# Designing a nanobody against a Bacillus oxidoreductase

The target was a Bacillus oxidoreductase of the short-chain dehydrogenase/reductase family, possibly just one domain of it. The site covered two helices and the strand surface beside them, mixing charged, polar and hydrophobic side chains.

Target sequence: MNKLKGKIALVTGASRGIGRSIALHLAQAGALVVVHYSKRKEEAESVVDQIKQDGGSAFAISADLSTFNGINKLYAMMVNLFKNI

Starting nanobody: QVQLVESGGGSVQAGGSLRLSCAASGKTYSIDAYGWFRQAPGKEREGVAALNTPIGKTYYADSVKGRFTVSLDNAKNTVYLQMNSLKPEDTALYYCAASTRFSFRVLRPEEYNYWGQGTQVTVSA

Here is the predicted structure of the unmutated complex.
Amino acid sequence: MNKLKGKIALVTGASRGIGRSIALHLAQAGALVVVHYSKRKEEAESVVDQIKQDGGSAFAISADLSTFNGINKLYAMMVNLFKNI
Amino acid sequence: QVQLVESGGGSVQAGGSLRLSCAASGKTYSIDAYGWFRQAPGKEREGVAALNTPIGKTYYADSVKGRFTVSLDNAKNTVYLQMNSLKPEDTALYYCAASTRFSFRVLRPEEYNYWGQGTQVTVSA
């Protein structure tokens, strides 16, 4: 059931653990999922690949949220996403 | 990894139509963008039409807006470029491209890491 069709979900720390599970479930519900990660690029891309294999939509964004510059990078990327949809 | 094979090129008179196809094979479930590019002799390769797959949004060069339409058949992993109202200026070698990295700048060729070999489109006056 596509209860989140047309919605966008940002999941921080989504390359493994709880974040990965949340990303998979939100995508299964029909959301476009933004998979955020800091350092684990291959794991984040695996989450994106799994979502796409399941028929969902996702892409990965890297940002180091322990720094002001990393937080601003994520904010700017999300603003740009909203401007382009 | 990703292999792209274009088809559907040929010769047509001005005002005519052609539909290009680009069959993607390999590990295609990670593709974030498909793009059509063209290069005329003596000119740089330019973006024509592109699709950002996670967003589902299409993009067109100003010179082809209203005449060209890009589409994706996910079941066949095939991208199409429908070209209507063709002009002699559209004569070029047309390339299909794919990117496995997300970008908002999908008409820029540097954003693409897989390329087909191209199919010729010739539009005579």

All structures and outcomes here were computed, with the effect of each replacement inferred from a predicted interface rather than measured. Numbering runs sequentially along each chain, without an antibody scheme.

At the start, the binder's CDR1 loop met the target's Asp49 and Lys52, CDR2 reached Phe59, Leu81, Asn84 and Ile85, and CDR3 rested on Phe59, Asn80, Leu81 and Asn84. Each variant was built on the best design so far, the parent, which changed only when a variant beat it.

## I31V

Relative to the parent, I31V was predicted to bind about the same. The binder's Ile31 had a backbone hydrogen bond to the target's Lys52, while valine made no steady contact. New hydrogen bonds, from binder Tyr29 to target Gln53 and binder Tyr59 to target Asn84, may have compensated.

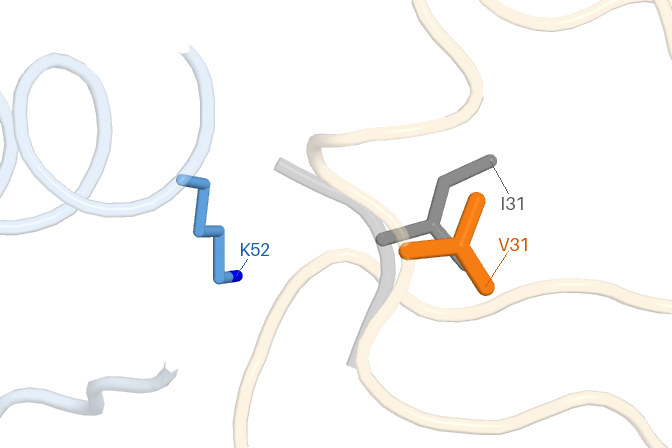
I31V near the target's Lys52, with the old side chain gray, the new one orange and target residues blue. Throughout, dashed lines are the polar contacts of just the one model drawn; the discussion ignores those that don't recur across predictions.

## P54V

With P54V included, the binder was expected to outbind its parent, and this variant took its place. In CDR2, proline had packed against the target's Phe59, whereas valine only grazed Leu32, Ser57, Ala58 and Phe59. Such light contacts hardly explain the gain, though removing proline's ring may have let the loop settle differently.

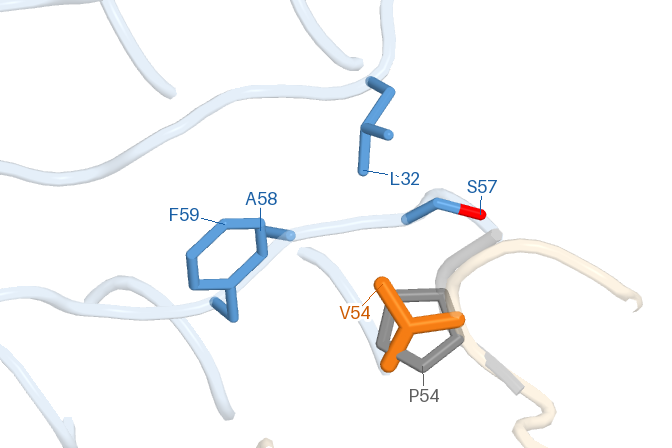
P54V beside the target's Leu32, Ser57, Ala58 and Phe59.

## K57S

For K57S, predicted binding held steady. The binder's Lys57 had hydrogen-bonded to the target's Asn84, which the shorter serine scarcely reached. That bond apparently contributed little.

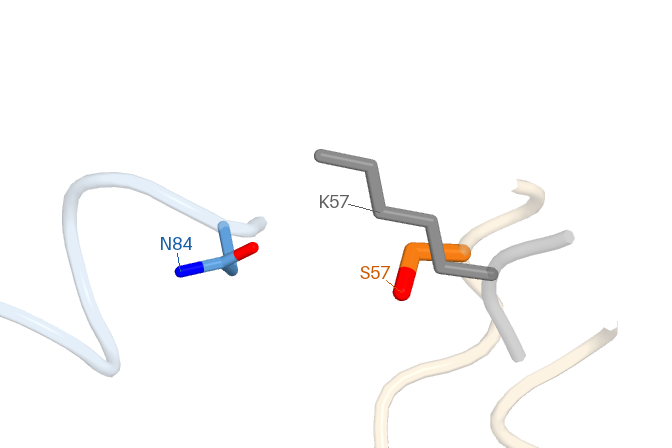
K57S beside the target's Asn84.

## Y29L + F104I

I read Y29L + F104I as a large loss in predicted binding. Leucine kept Tyr29's packing against the target's Lys52 and Gln53. In CDR3, isoleucine kept Phe104's contacts with target Asn80, Leu81 and Asn84 but lost Met77. New salt bridges from binder Arg101 to target Glu45 and Asp49 did not rescue the pair, and either missing ring could have mattered.

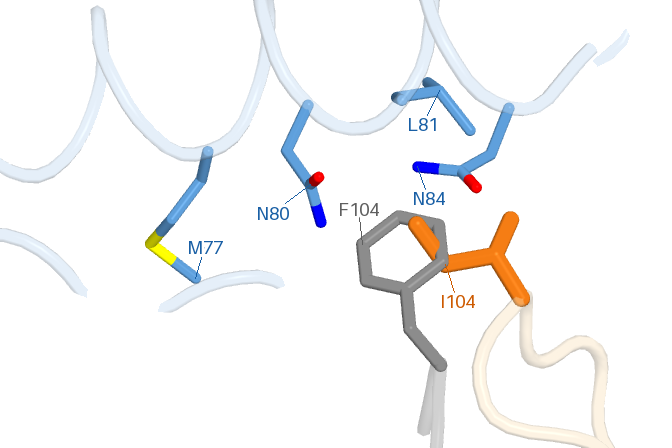
F104I among the target's Met77, Asn80, Leu81 and Asn84.

## S30D

Compared with the parent, S30D was predicted to bind far worse. The backbone hydrogen bond from binder position 30 to the target's Lys52 survived, but the new carboxylate sat close to the target's Asp49. Repulsion between the two negative charges is the likely cause.

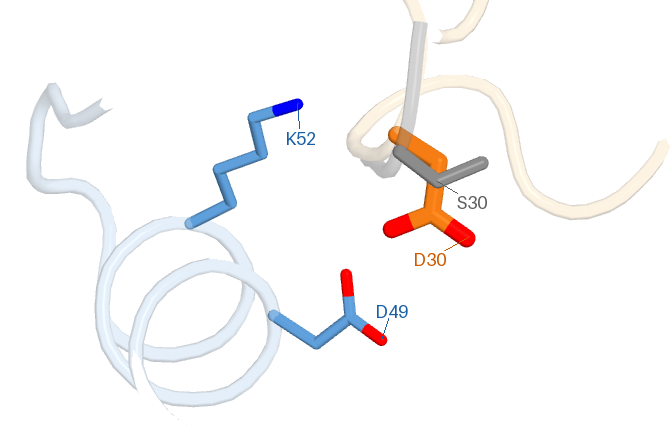
S30D near the target's Asp49 and Lys52.

## D32N + N52L

Carrying D32N + N52L, the binder was expected to underperform its parent. Its Asp32 had formed a salt bridge with the target's Lys52, which asparagine reduced to a neutral hydrogen bond. Binder position 52 made no steady contact before or after. Weaker charge pairing is a plausible cause, but the replacements were not separated.

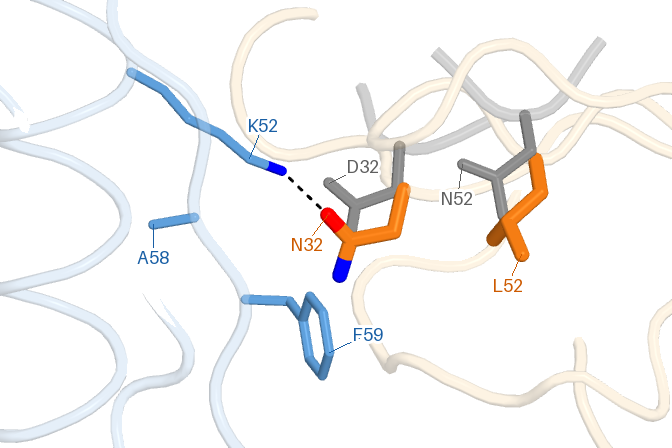
D32N + N52L with the target's Lys52, Ala58 and Phe59.

## Y29W + F102Y

For Y29W + F102Y, modelled binding was much lower. The binder's Tyr29 had lain against target Lys52 and Gln53, and its Phe102, in CDR3, against target Phe59. Both replacements added bulk, but no reliable complex emerged to show whether either crowded the site.

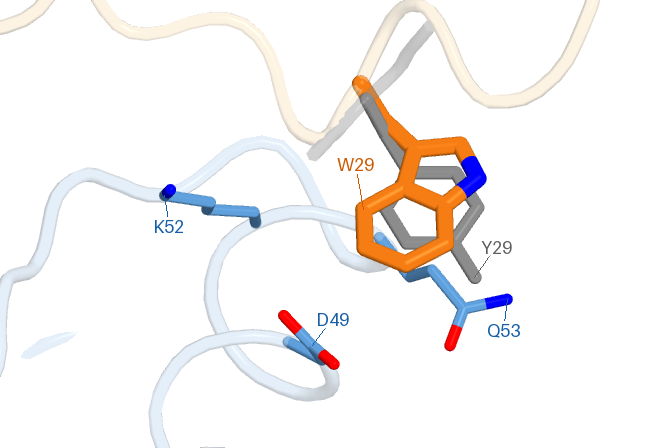
Y29W near the target's Asp49, Lys52 and Gln53.

## F102L

As I see it, F102L was a heavy loss for predicted binding. Leucine still packed against the target's Phe59, so merely touching it with a hydrophobic group was insufficient. Phenylalanine's broad, flat face probably fits that neighboring ring better.

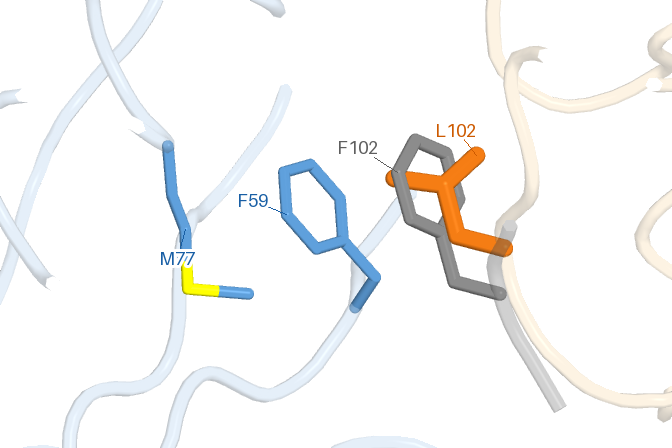
F102L beside the target's Phe59 and Met77.

## D32Q + V54R

Against the parent, D32Q + V54R was predicted to bind far worse. Glutamine removed the charge that paired with the target's Lys52, and arginine put a long, charged chain where valine had brushed the target's Leu32 and Phe59. Either could be costly, and the binder's placement was too uncertain to tell.

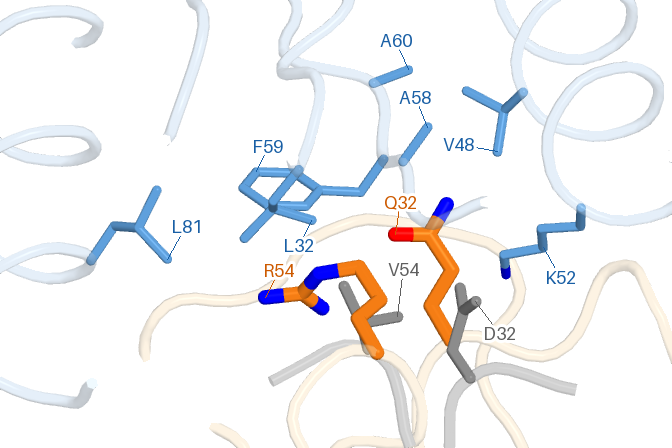
D32Q + V54R with target residues including Leu32, Lys52 and Phe59.

## I31V + K57R

With I31V + K57R, the binder was expected to outperform the parent, and both replacements were carried forward. Binder position 31 made no steady contact either way. Where lysine had offered a hydrogen bond to the target's Asn84, arginine bonded to both its side chain and backbone and packed against it. A guanidinium group suits such multiple contacts, and I31V had been neutral earlier, but K57R was never tested alone.

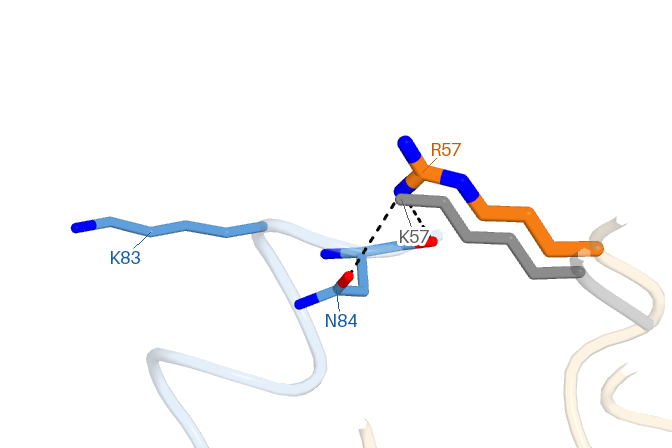
K57R beside the target's Lys83 and Asn84.

## V54A

For V54A, predicted binding fell sharply. In the current parent, the binder's Val54 packed against the target's Leu32, while alanine only skimmed Leu32 and Ser57. Valine's branches probably filled space that a lone methyl group could not.

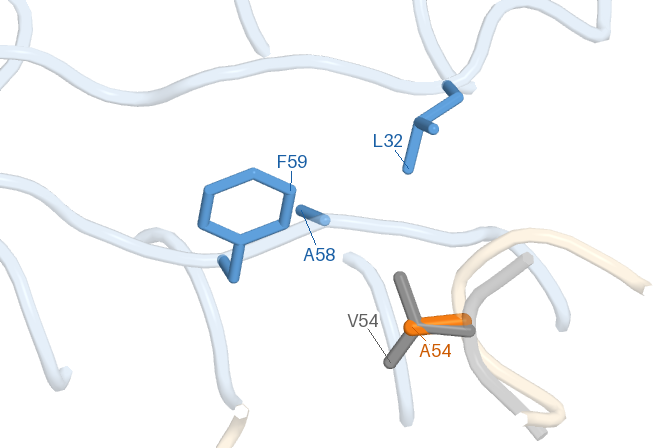
V54A near the target's Leu32, Ala58 and Phe59.

## Y29N + R57W

My reading of Y29N + R57W was a major loss in computed binding. The pair removed both the binder's ring against target Lys52 and Gln53 and its arginine bonded to target Asn84. Without a dependable pose, the blame could not be divided.

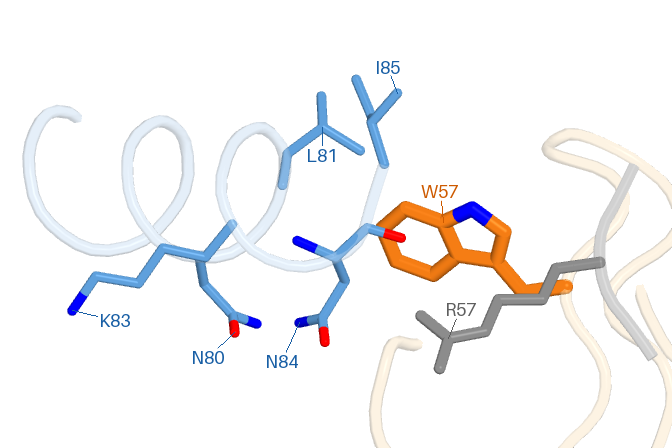
R57W near target residues including Leu81, Lys83 and Asn84.

## I55Y

Relative to the parent, I55Y was predicted to bind better, and it became the new parent. In CDR2, isoleucine had packed against the target's Asn84 and Ile85, whereas tyrosine covered Leu81 and Asn84. The ring may suit this partly hydrophobic, partly polar helix face. The binder's Arg57 also traded its bond to Asn84's side chain for one to the backbone of target Lys83.

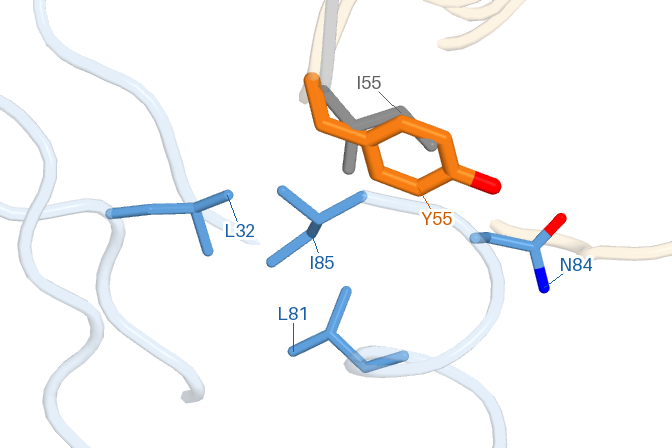
I55Y among the target's Leu32, Leu81, Asn84 and Ile85.

## D32Y + R57L

With D32Y + R57L in place, the binder was expected to fall far behind its parent. Tyrosine could not reproduce the salt bridge to target Lys52, nor leucine the hydrogen bonds to the backbone of target Lys83 and Asn84. No convincing complex was predicted, leaving each one's share unknown.

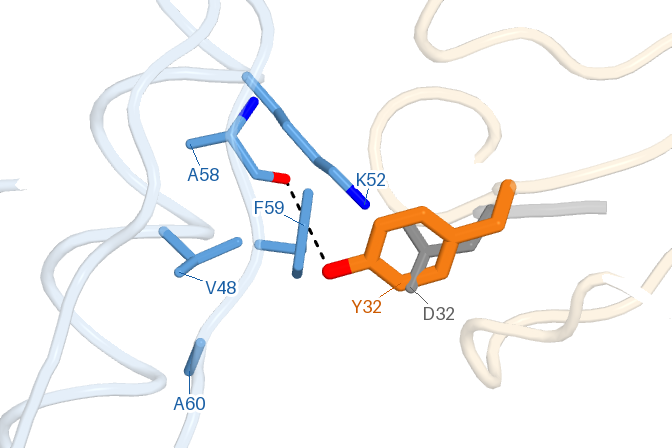
D32Y near target residues including Val48, Lys52 and Phe59.

## Y29K

For Y29K, modelled binding was lower. The binder's Tyr29 had packed against the target's Lys52 and Gln53 and hydrogen-bonded to Gln53, but lysine made only glancing contact with either. A flexible chain was probably a poor substitute for the ring's surface and hydroxyl.

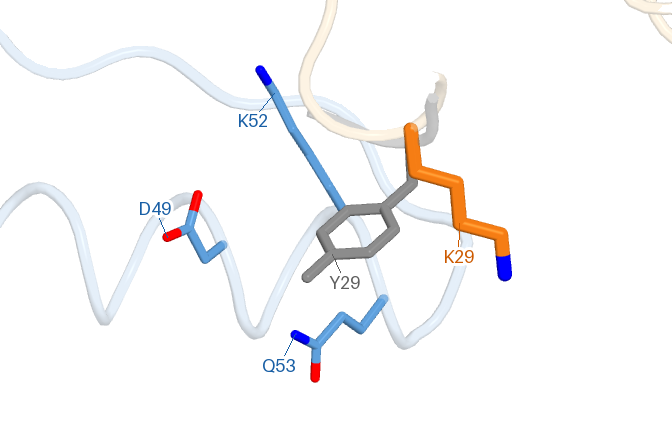
Y29K near the target's Asp49, Lys52 and Gln53.

## F102Q

To my eye, F102Q was a severe loss for predicted binding. A polar amide replaced the ring against the target's Phe59, and no well-defined pose remained. Together with F102L, this suggests the position needs an aromatic face.

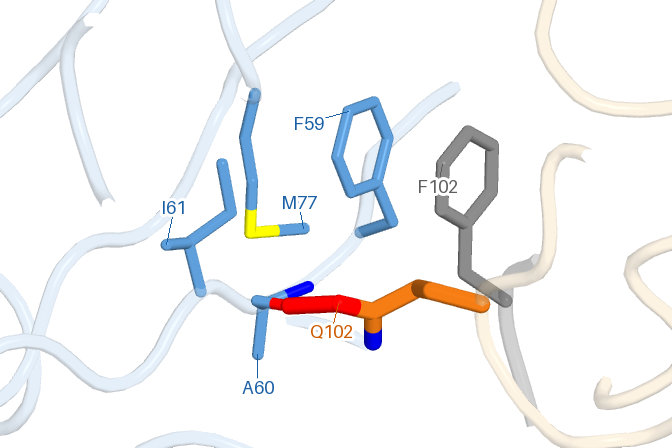
F102Q near the target's Phe59, Ala60, Ile61 and Met77.

## N113D

Next to the parent, N113D was predicted to bind about equally. Neither side chain at this CDR3 position made steady contact with the target, which probably explains why the added charge mattered little.

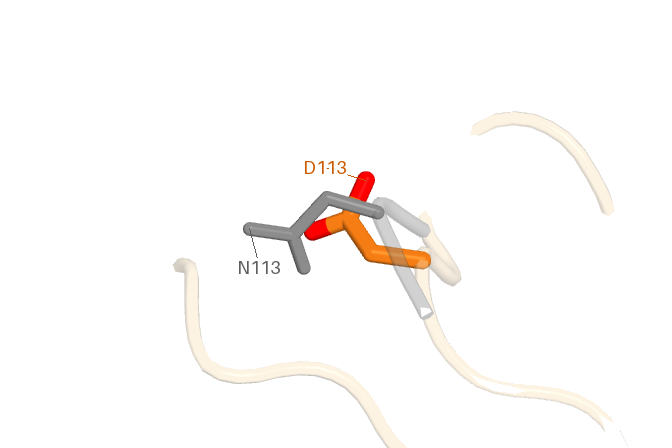
N113D, with no target residue close enough to be drawn.

## S30F + Y55R

A binder bearing S30F + Y55R was expected to trail the parent badly. Phenylalanine added bulk where the binder's backbone bonded to target Lys52, and arginine replaced the ring on target Leu81 and Asn84 with a charged chain. The pose was too uncertain to separate their effects.

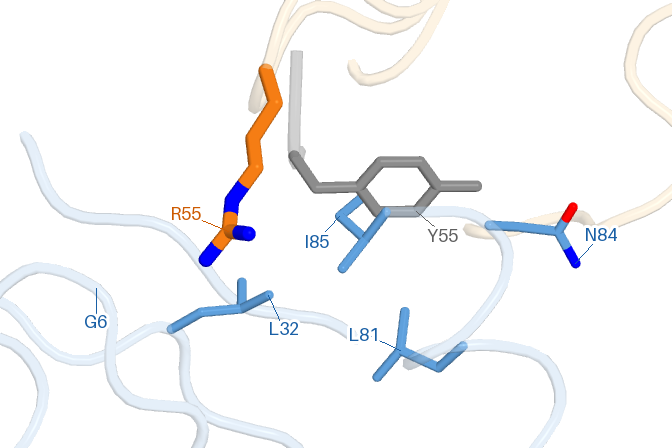
Y55R near target residues including Leu32, Leu81 and Asn84.

## Y29I

For Y29I, computed binding was far lower, and no trustworthy pose emerged. Isoleucine lacks both the ring that lay against the target's Lys52 and Gln53 and the hydroxyl that could bond to Gln53. Hydrophobicity alone seemingly could not stand in for tyrosine.

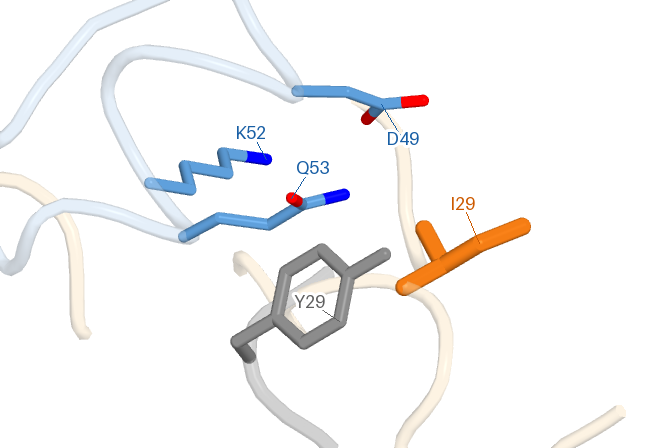
Y29I laid onto the earlier design's pose, near the target's Asp49, Lys52 and Gln53.

## What this target wants

The best design carried I31V + P54V + I55Y + K57R. It had a confidently modelled interface and was predicted to bind far better than the starting nanobody.

Final nanobody: QVQLVESGGGSVQAGGSLRLSCAASGKTYSVDAYGWFRQAPGKEREGVAALNTVYGRTYYADSVKGRFTVSLDNAKNTVYLQMNSLKPEDTALYYCAASTRFSFRVLRPEEYNYWGQGTQVTVSA

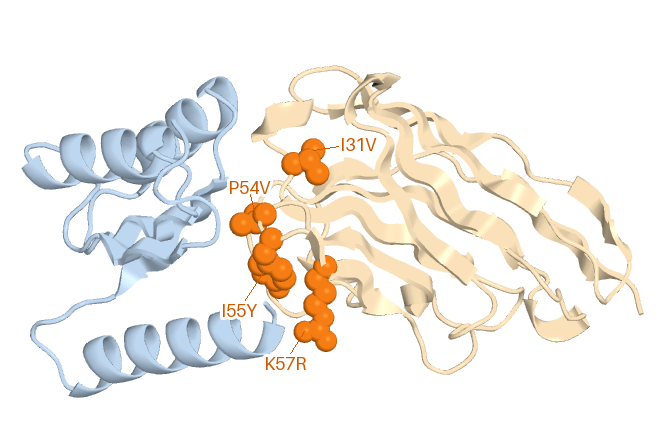
The final complex, with the target pale blue, the binder pale orange and side chains that differ from the start as orange spheres.

In CDR1, the predictions favor Tyr29 against the target's Lys52 and Gln53, a small, uncharged Ser30 near target Asp49, and an acidic Asp32 paired with target Lys52. In CDR2, they favor a compact, branched Val54 against target Leu32 and an aromatic Tyr55 over target Leu81 and Asn84. The binder's Arg57 reaches the backbone of target Lys83 and Asn84, and its Tyr59 also bonds to Asn84. In CDR3, they favor Phe102 against target Phe59 and Phe104 across target Met77, Asn80, Leu81 and Asn84. The evidence for Asp32, Arg57 and Phe104 rests on paired replacements, and the binder's Tyr59 was never varied.

The predictions argue against negative charge at binder position 30, shrinking Val54, and giving up the rings at 29 or 102. Binder positions 31 and 113 tolerated the conservative replacements tried.